Designing a minibinder against a Bacillaceae GNAT family N-acetyltransferase

The target is a GNAT family N-acetyltransferase from Bacillaceae. Its binding site spans helices, strands and loops, with a mixture of hydrophobic, polar and charged side chains. The binder is a 63-residue miniprotein with four helices. All structures and effects on binding described here are computed predictions, not measurements.

Target sequence: MTIDYRFYESPSDLDLQYDFWNQMTQTLPYAWKPTLSPKLFENQPEFDAKSRCFAFDGDQLVGYISFSGKGDFVSLGYPWVLPEYEDKVRDELFERVYQFAISEEYGGKLFAQRFRGQWSKQIDYFLSKGFNITSRSQIVGAHYPLLIKAIQNIPGFSYEIRDQFQFNVWKELKMKQQILTNEQVAMMNEYYSSIEFDYAVECKLENQIFAYFGMTIRPDTRYSEILAVAYTEAAIPHFYDIMSIIHNENINRKVVAVTISKSQIPKGVLQEKLGFTPLTEDVMMHKR

Starting binder sequence: MTLLDFLSLFDPDYSDEVDSLVSYFKKNGGFNKEFNKKLYKIFRSFDISGEDQEQVVLLLVDV

A model of the two together, with the target as the first chain:
């Protein structure tokens, strides 16, 4: 069996890359798809043809790896290989790209990669290559339709929904949770002011604001994110009611699904009662 | 976690735009609305949670 290896040679190779990557990832649990196609990169002035390596058995593409390293770090991709070629091709693709990535142009940079937590083969391979896991982030979500209880008449509880995000409300609550410097506050204000929030939910108990959530909705997919989050411990007994408010508003806005980081759900709150199920986990990996 | 550590986790096929964004940030000495809009689009392309977005923005204070 003779395997031919080559780097990127022409724009049609981006079609090969895209089709092969989609083929290799379609069976992975909880795979996400990039919203951007590799075809969108072909006209970028910093595109490096040597950042794409292909393996062929005759006319058949059997393996592919990529990296990016024009900045201060190297994002090193997994060597995607057809199962029957793994023993011959996977390490060779990795080493060819790795040797180029440690060359003078890219040498000395930190290597990095991200996988879904369910992608144990990919994670184990990178561990075997000297990468270390540096963090894990779990994401949970709810899909509509969802059966939502009517919000009960709770003494002293009130809420308001506005089509604007009010940074100062978020800031006041956030600063009850942690100390932020003036510079941190200014940076968060500039960041959130650059985002087109679709709505925000403000919750009060005894006329005191205790929870504030800034919501986005993708206009093309109708997927929503609970993007900006601030609440005090007073929110914990009312978290079901707060999430019911968000779910009801999302249904009225014809949202398809909503996501939040699991770590933003209080430990004492059962995510299943909020309508959330585990979606996936992101595992971040580095190599020096 | 540094900003570079976090940004290095993006898919290689998108990382040329990330590299350009980091260079733009360094050249312009920090945040501005153009940078923040590009950063948000990248976070959405990689499905980065709002919590992680907040953490990255707070890390940029130290750059």
């Amino acid at each position: 069996m003779t395997i031919d290896y080559r780097f990127y040679e022409s724009p049609s190779d981006l079609d090969l890359q895209y089709d092969f990557w989609n083929q290799m990832t379609q069976t992975l649990p909880y795979a996400w798809k990039p919203t951007l196609s590799p075809k969108l990169f072909e006209n970028q002035p910093e595109f490096d043809a040597k950042s794409r390596c292909f393996a062929f058995d005759g006319d058949q593409l059997v393996g592919y790896i990529s990296f990016s390293g024009k900045g201060d770090f190297v994002s090193l991709g997994y060597p995607w290989v057809l199962p029957e070629y793994e023993d011959k091709v996977r390490d060779e693709l990795f080493e060819r790209v790795y040797q180029f990535a440690i060359s003078e142009e890219y040498g000395g940079k930190l290597f990095a990669q991200r996988f879904r937590g369910q992608w144990s083969k990919q994670i184990d391979y990178f561990l075997s290559k000297g990468f270390n896991i540096t963090s894990r982030s779990q994401i949970v979500g709810a899909h509509y339709p969802l059966l939502i209880k009517a919000i009960q008449n709770i003494p002293g509880f009130s809420y308001e929904i506005r089509d604007q995000f009010q940074f100062n409300v978020w800031k006041e609550l956030k600063m009850k949770q942690q100390i932020l410097t003036n510079e941190q506050v200014a940076m968060m204000n500039e960041y959130y002011s650059s985002i087109e929030f679709d709505y925000a939910v403000e919750c009060k108990l005894e006329n005191q604001i205790f929870a504030y959530f800034g919501m986005t909705i993708r206009p093309d997919t109708r997927y929503s994110e609970i993007l900006a989050v601030a609440y005090t411990e007073a929110a914990i007994p009312h978290f079901y009611d707060i999430m019911s408010i968000i779910h009801n508003e999302n249904i009225n806005r014809k949202v398809v699904a909503v996501t939040i980081s699991k770590s933003q759900i209080p430990k004492g709150v059962l995510q299943e009662k909020l309508g959330f199920t585990p979606l996936t986990e992101d595992v971040m990996m580095h190599k020096r | 976690m540094t900003l570079l550590d976090f940004l290095s986790l993006f898919d290689p096929d998108y990382s040329d735009e990330v590299d350009s964004l980091v260079s733009y940030f360094k050249k312009n000495g920090g945040f501005n609305k153009e940078f923040n809009k590009k950063l948000y689009k990248i976070f959405r392309s990689f499905d980065i949670s709002g919590e992680d977005q907040e953490q990255v923005v707070l890390l940029l204070v130290d750059v």

Edits always refer to the binder. Each mutant is made from, and compared with, the best design so far, called the reference.

Mutant 1. Does p.Asp13Glu together with p.Ser15Gln leave binding intact? Result: Yes, and the pair is predicted to improve it. In the binder's second helix, Asp13 hydrogen-bonds to target Gln17, whereas the longer Glu13 reaches target Ser66. Gln15 rests against target Ser68, giving up the hydrogen bond that serine makes there. The extra reach may suit this polar surface, but neither edit can be credited alone. Both are carried forward in the new reference.

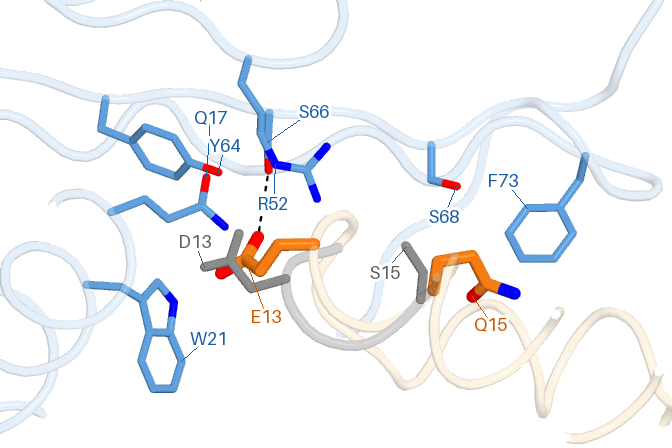
Edits p.Asp13Glu and p.Ser15Gln, with old side chains in gray, new ones in orange, and target residues including Gln17, Ser66 and Ser68 in blue. Each close-up shows one of several predicted models, with close polar atoms joined by dashes; the discussion ignores those that don't recur across predictions.

Mutant 2. Will p.Glu51Lys let the binder engage the target more strongly? Result: No, about as strongly, according to the prediction. Glu51, in the binder's fourth helix, hydrogen-bonds to target Ser261 and Ser263. Lysine loses both bonds, keeps contact with target Gln264 and brings its positive charge near target Lys174. The tolerance of a charge reversal suggests that these bonds contribute little. The reference keeps Glu51.

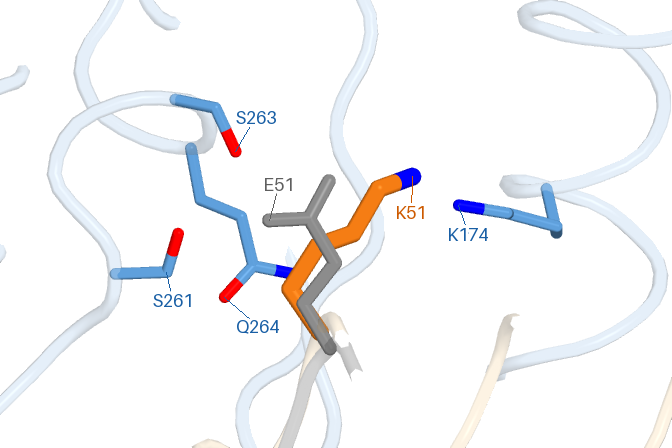
Edit p.Glu51Lys beside target Lys174, Ser261, Ser263 and Gln264.

Mutant 3. What verdict would you give p.Gln53Val for binding the target? Result: Unfavourable; predicted binding goes down sharply. Gln53, in the binder's fourth helix, hydrogen-bonds to target Tyr191. Valine is shorter, has no polar group to make that bond and is less suited to a helix. Any of these could matter, but the mutant cannot be placed reliably on the target, so its contacts are unknown. Gln53 stays.

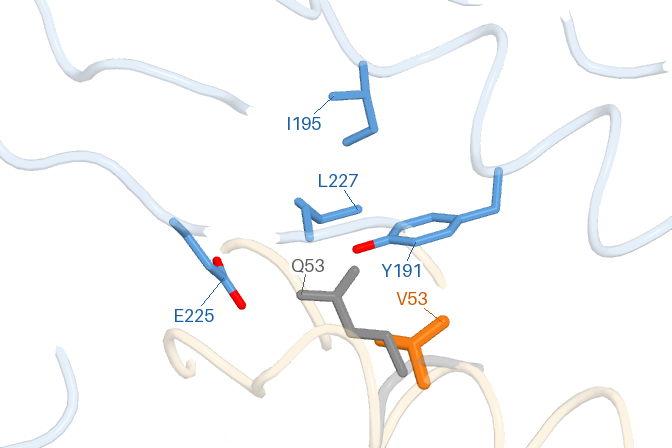
Edit p.Gln53Val with target Tyr191, Ile195, Glu225 and Leu227.

Mutant 4. Would you expect p.Phe25Tyr to help this binder engage the target? Result: Yes, it is predicted to help. The edit adds a hydroxyl to a ring in the binder's second helix, yet neither ring makes lasting contact with the target. Elsewhere, binder Gln53 gains packing against target Tyr191, while contacts with target Ser75, Leu76 and Glu190 drop away. These shifts do not clearly explain the gain, which may be indirect. Tyr25 joins the reference.

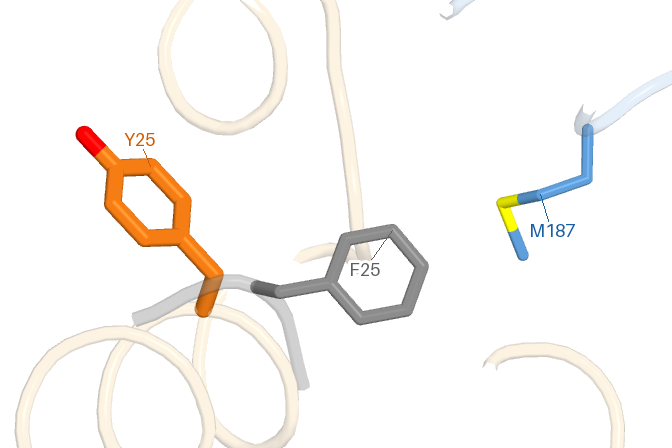
Edit p.Phe25Tyr, shown with target Met187.

Mutant 5. Does p.Val57Phe leave binding intact? Result: No, it severely impairs predicted binding. Val57, in the binder's fourth helix, nestles against target Met187, Met188 and Tyr191. Phenylalanine keeps the latter two but loses Met187, and neighbouring binder Leu58 parts from target Leu180. The patch is hydrophobic, but the ring probably takes more room than close helix packing allows. Val57 stays.

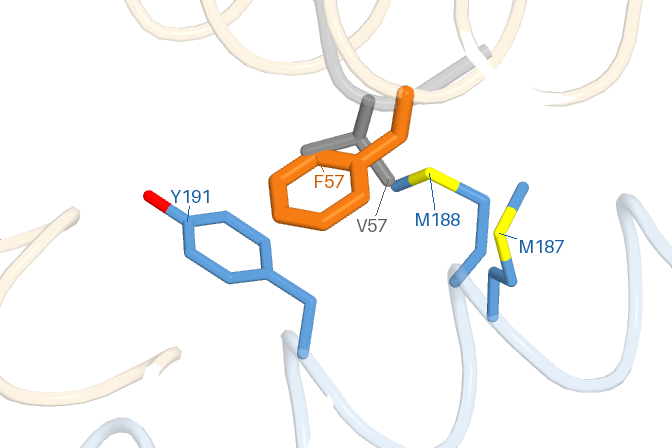
Edit p.Val57Phe beside target Met187, Met188 and Tyr191.

Mutant 6. Will p.Glu51His with p.Leu60Val let the binder engage the target more strongly? Result: No, far less strongly in the prediction. In the reference's fourth helix, Glu51 hydrogen-bonds to target Ser263 and Leu60 lies against target Met187. The mutant has no trustworthy bound arrangement to inspect. Since position 51 tolerates lysine, the shorter, branched valine is a plausible culprit, but histidine cannot be cleared. Neither edit is kept.

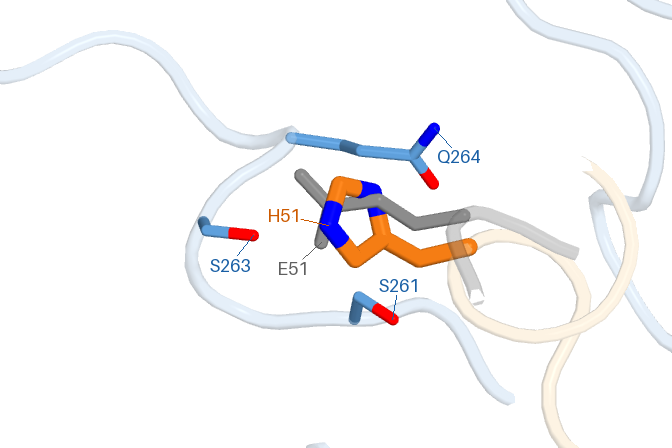
Edit p.Glu51His, overlaid on the reference's pose, with target Ser261, Ser263 and Gln264.

Mutant 7. What verdict would you give p.Val57Trp for binding the target? Result: Unfavourable; computed binding goes down steeply. Tryptophan touches target Met187, Met188 and Tyr191, just as valine does. However, contacts rearrange along the binder's first helix, where Leu4 leaves target Asp72 and Phe73, and Leu9 leaves target Arg114. As with phenylalanine, extra bulk at position 57 seems to disturb how the whole binder sits. The reference keeps valine.

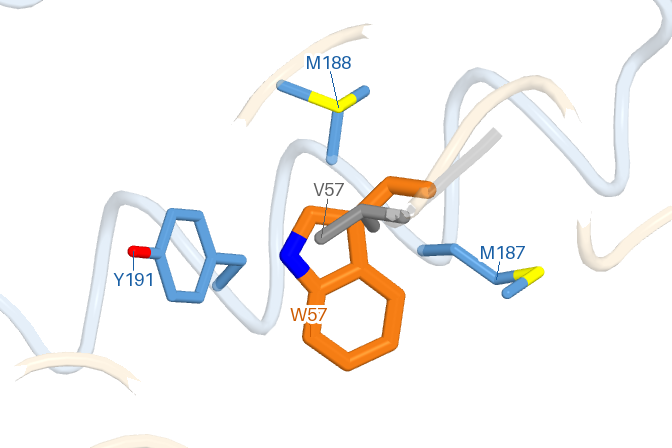
Edit p.Val57Trp with target Met187, Met188 and Tyr191.

Mutant 8. Would you expect p.Glu13Phe with p.Leu58Lys to help this binder engage the target? Result: No, the pair is expected to hinder engagement. Binder position 13 trades hydrogen bonds to target Tyr64 and Ser66 for packing against target Gln17, Tyr18, Trp21 and Pro34, while binder Tyr14 loses target Leu36 and Phe41. In the fourth helix, Lys58 gains a hydrogen bond to target Gln178 but lacks leucine's contact with target Met188. Either exchange could be responsible, and both edits are dropped.

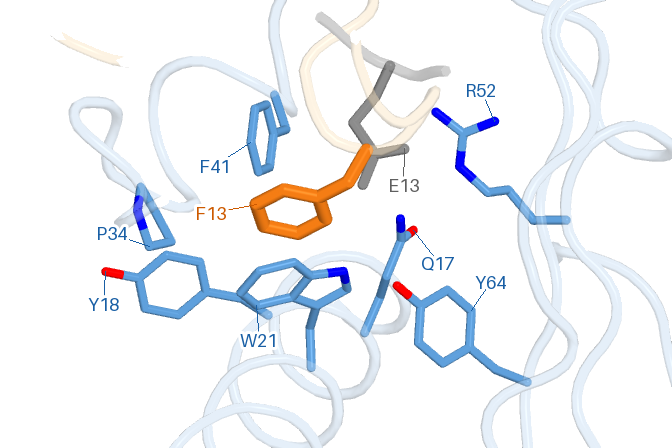
Edit p.Glu13Phe among target Gln17, Tyr18, Trp21, Pro34 and Tyr64.

Mutant 9. Does p.Met1Gly leave binding intact? Result: No, it is predicted to impair binding greatly. Met1, at the binder's amino terminus, has no consistent contact with the target, and the glycine mutant's position on the target is too uncertain to interpret. Glycine removes the side chain and frees the backbone, but the contacts offer no explanation for the loss. Met1 stays.

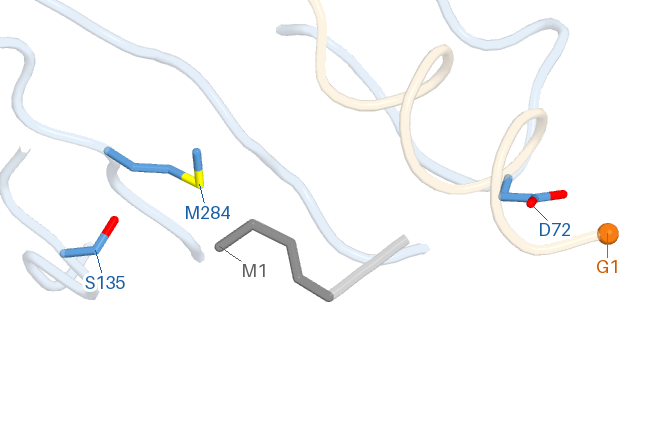
Edit p.Met1Gly, overlaid on the reference's pose, with target Asp72, Ser135 and Met284.

Mutant 10. Will p.Glu54Trp let the binder engage the target more strongly? Result: No, it is modelled to engage far less strongly. Glu54, in the binder's fourth helix, forms a salt bridge with target Lys174 and lies against target Trp170 and Met188. Tryptophan touches target Lys174, Gln178 and Met188, but has no charge to pair with the lysine. Its large surface apparently cannot replace the salt bridge. Glu54 stays.

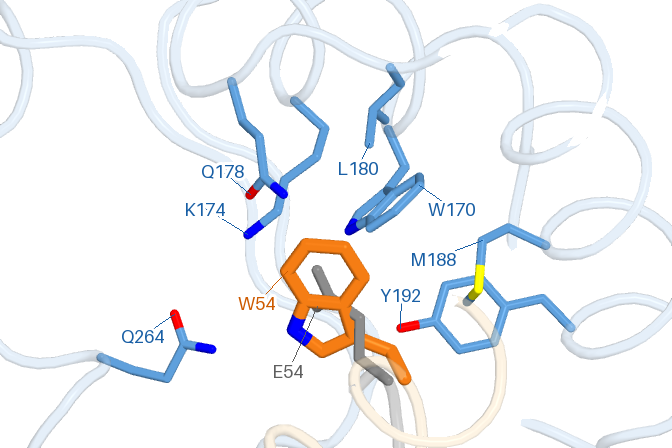
Edit p.Glu54Trp among target Trp170, Lys174, Gln178 and Met188.

Mutant 11. What verdict would you give p.Glu54Arg for binding the target? Result: Unfavourable; predicted binding goes down. Arginine preserves glutamate's packing against target Trp170 and Met188 and adds a hydrogen bond to target Gln178. It also replaces attraction to target Lys174 with a nearby like charge, which probably outweighs the new bond. The edit is not kept.

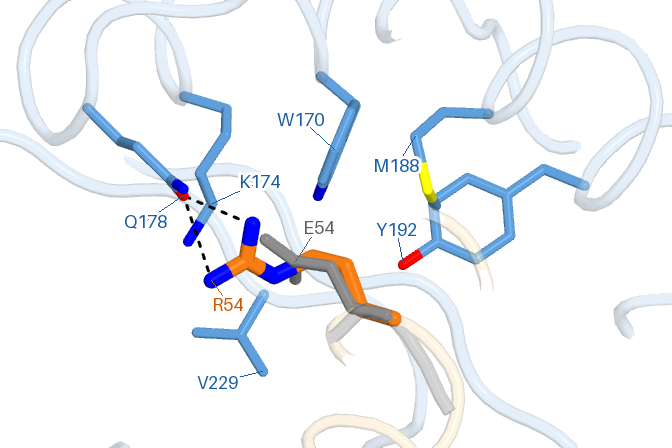
Edit p.Glu54Arg beside target Trp170, Lys174, Gln178 and Met188.

Mutant 12. Would you expect p.Glu54His to help this binder engage the target? Result: No, it is expected to hinder engagement severely. Histidine contacts target Trp170, Lys174 and Met188 and hydrogen-bonds to target Gln178, but the salt bridge is gone. Tryptophan, arginine and histidine all lose that bridge, along with the bond from binder Glu51 to target Ser263. This points to a need for negative charge at position 54, although charge alone does not explain why arginine suffers least. The reference is unchanged.

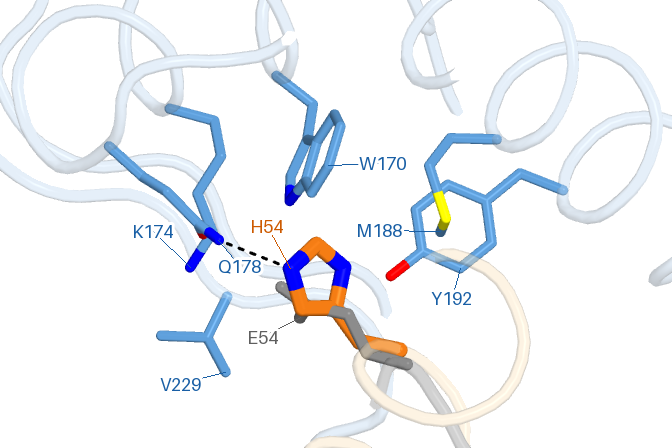
Edit p.Glu54His with target Trp170, Lys174, Gln178 and Met188.

Mutant 13. Does p.Ile42Phe with p.Phe46Val leave binding intact? Result: No, the pair impairs predicted binding. In the binder's third helix, Ile42 touches target Leu36, whereas Phe42 finds no stable partner. Binder Phe46 lies against target Trp32 and Pro34; the smaller valine loses Pro34, though its backbone hydrogen-bonds to target Trp32 and Arg116. Lost hydrophobic packing at either position could account for the decline. Neither edit is carried forward.

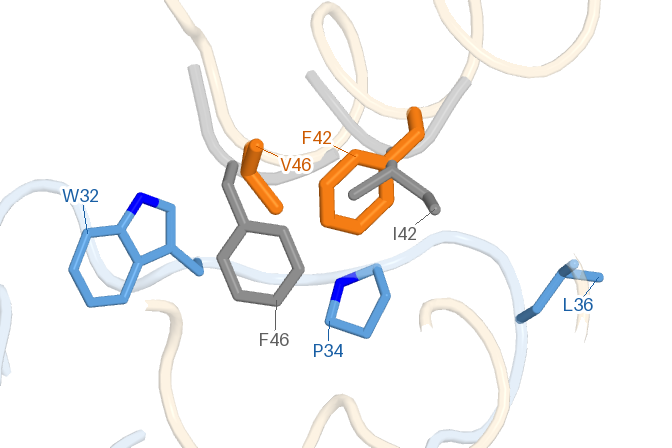
Edits p.Ile42Phe and p.Phe46Val with target Trp32, Pro34 and Leu36.

Mutant 14. Will p.Asn36Glu with p.Phe46Val let the binder engage the target more strongly? Result: No, far less strongly, as computed. Asn36, in the binder's third helix, touches target Tyr191. Glutamate also reaches target Met187 and Glu190, which sets one acidic side chain beside another. Binder Val46 again loses target Pro34, now making backbone hydrogen bonds to target Arg114 and Arg116. Charge repulsion and the missing ring may both contribute, but their effects are not separated. Both edits are dropped.

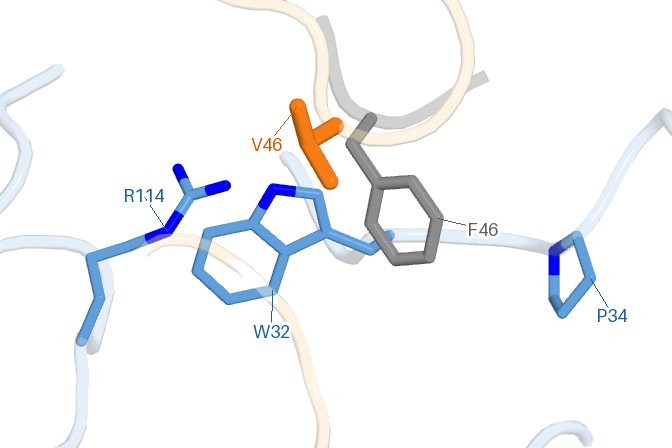
Edit p.Phe46Val beside target Trp32, Pro34 and Arg114.

Mutant 15. What verdict would you give p.Asn36Phe for binding the target? Result: Favourable; predicted binding goes up greatly. Where asparagine meets only target Tyr191, phenylalanine also covers target Met187 and Glu190. Glutamate reaches the same residues in mutant 14, so the benefit probably comes from laying an uncharged ring against methionine and tyrosine. The binder's first helix also shifts its contacts, with Asp5 gaining a hydrogen bond to the backbone of target Asp72 as Leu4 lets go. Phe36 joins the reference.

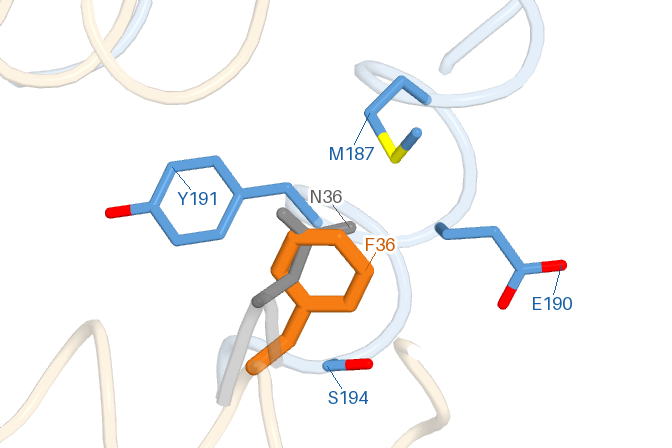
Edit p.Asn36Phe with target Met187, Glu190, Tyr191 and Ser194.

Mutant 16. Would you expect p.Asp5Ser with p.Asp47Gly to help this binder engage the target? Result: No, the pair is predicted to hinder engagement. Binder Ser5 removes a like charge near target Asp72, but loses the bond to its backbone and only grazes target Phe73. Asp47, in the loop between the binder's third and fourth helices, forms salt bridges with target Arg116 and Arg218; glycine merely brushes target Arg116 and Ile139. The lost bridges are a likely cause, though not tested alone. Both aspartates stay.

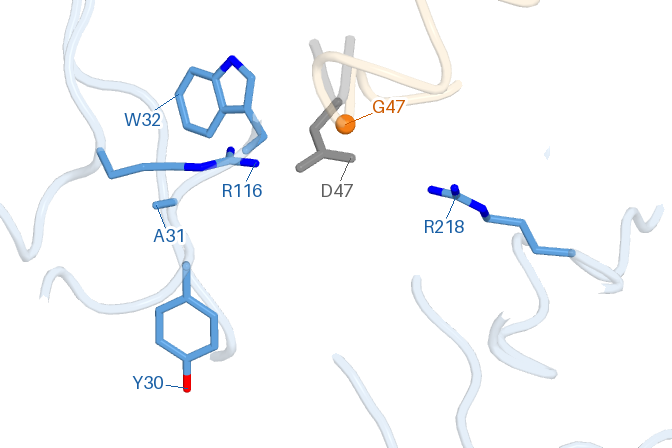
Edit p.Asp47Gly beside target Trp32, Arg116 and Arg218.

Mutant 17. Does p.Glu13Asp leave binding intact? Result: Yes, predicted binding is essentially untouched. Restoring the starting residue keeps the hydrogen bond to target Tyr64 and swaps target Ser66 for Gln17 as the other partner. Either acid seems able to find partners here. This hints that p.Ser15Gln matters in mutant 1, although the surrounding design now differs. The reference keeps Glu13.

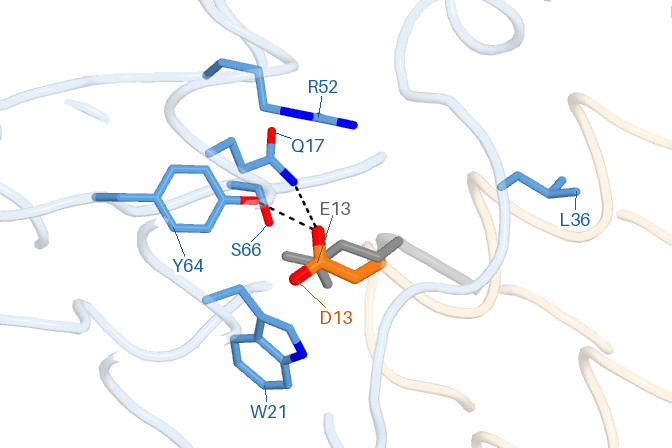
Edit p.Glu13Asp with target Gln17, Tyr64 and Ser66.

The best design overall is mutant 15, which carries p.Asp13Glu, p.Ser15Gln, p.Phe25Tyr and p.Asn36Phe. It is predicted to bind far better than the starting design, and its interface is modelled with confidence.

Final binder sequence: MTLLDFLSLFDPEYQDEVDSLVSYYKKNGGFNKEFFKKLYKIFRSFDISGEDQEQVVLLLVDV

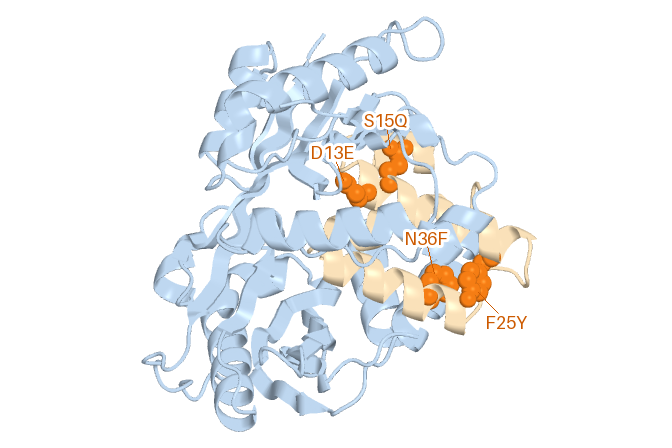
The whole final complex, with the target in pale blue, the binder in pale orange and side chains that differ from the start as orange spheres.

What does this target want from a binder? The predictions favour closely fitted hydrophobic cover for the target helix bearing Met187, Met188 and Tyr191. On the binder, that means phenylalanine at 36 but compact valine at 57, where large rings fare badly, with Gln53 supplying a hydrogen bond to the target's tyrosine. They also favour keeping binder Leu58 and Leu60 on that helix, Phe46 against target Trp32 and Pro34, and isoleucine at 42, although this evidence comes only from paired edits.

Among polar contacts, the predictions favour binder Glu54 facing target Lys174 and, less certainly, binder Asp47 paired with target Arg116 and Arg218. Binder position 13 accepts either acid, and position 51 accepts glutamate or lysine. Binder Gln15 may help, while Tyr25 and Met1 are preferred for reasons the contacts do not reveal. The changes to avoid are adding bulk at 57, replacing Gln53 with valine, and giving up a salt bridge for a larger side chain or an extra hydrogen bond.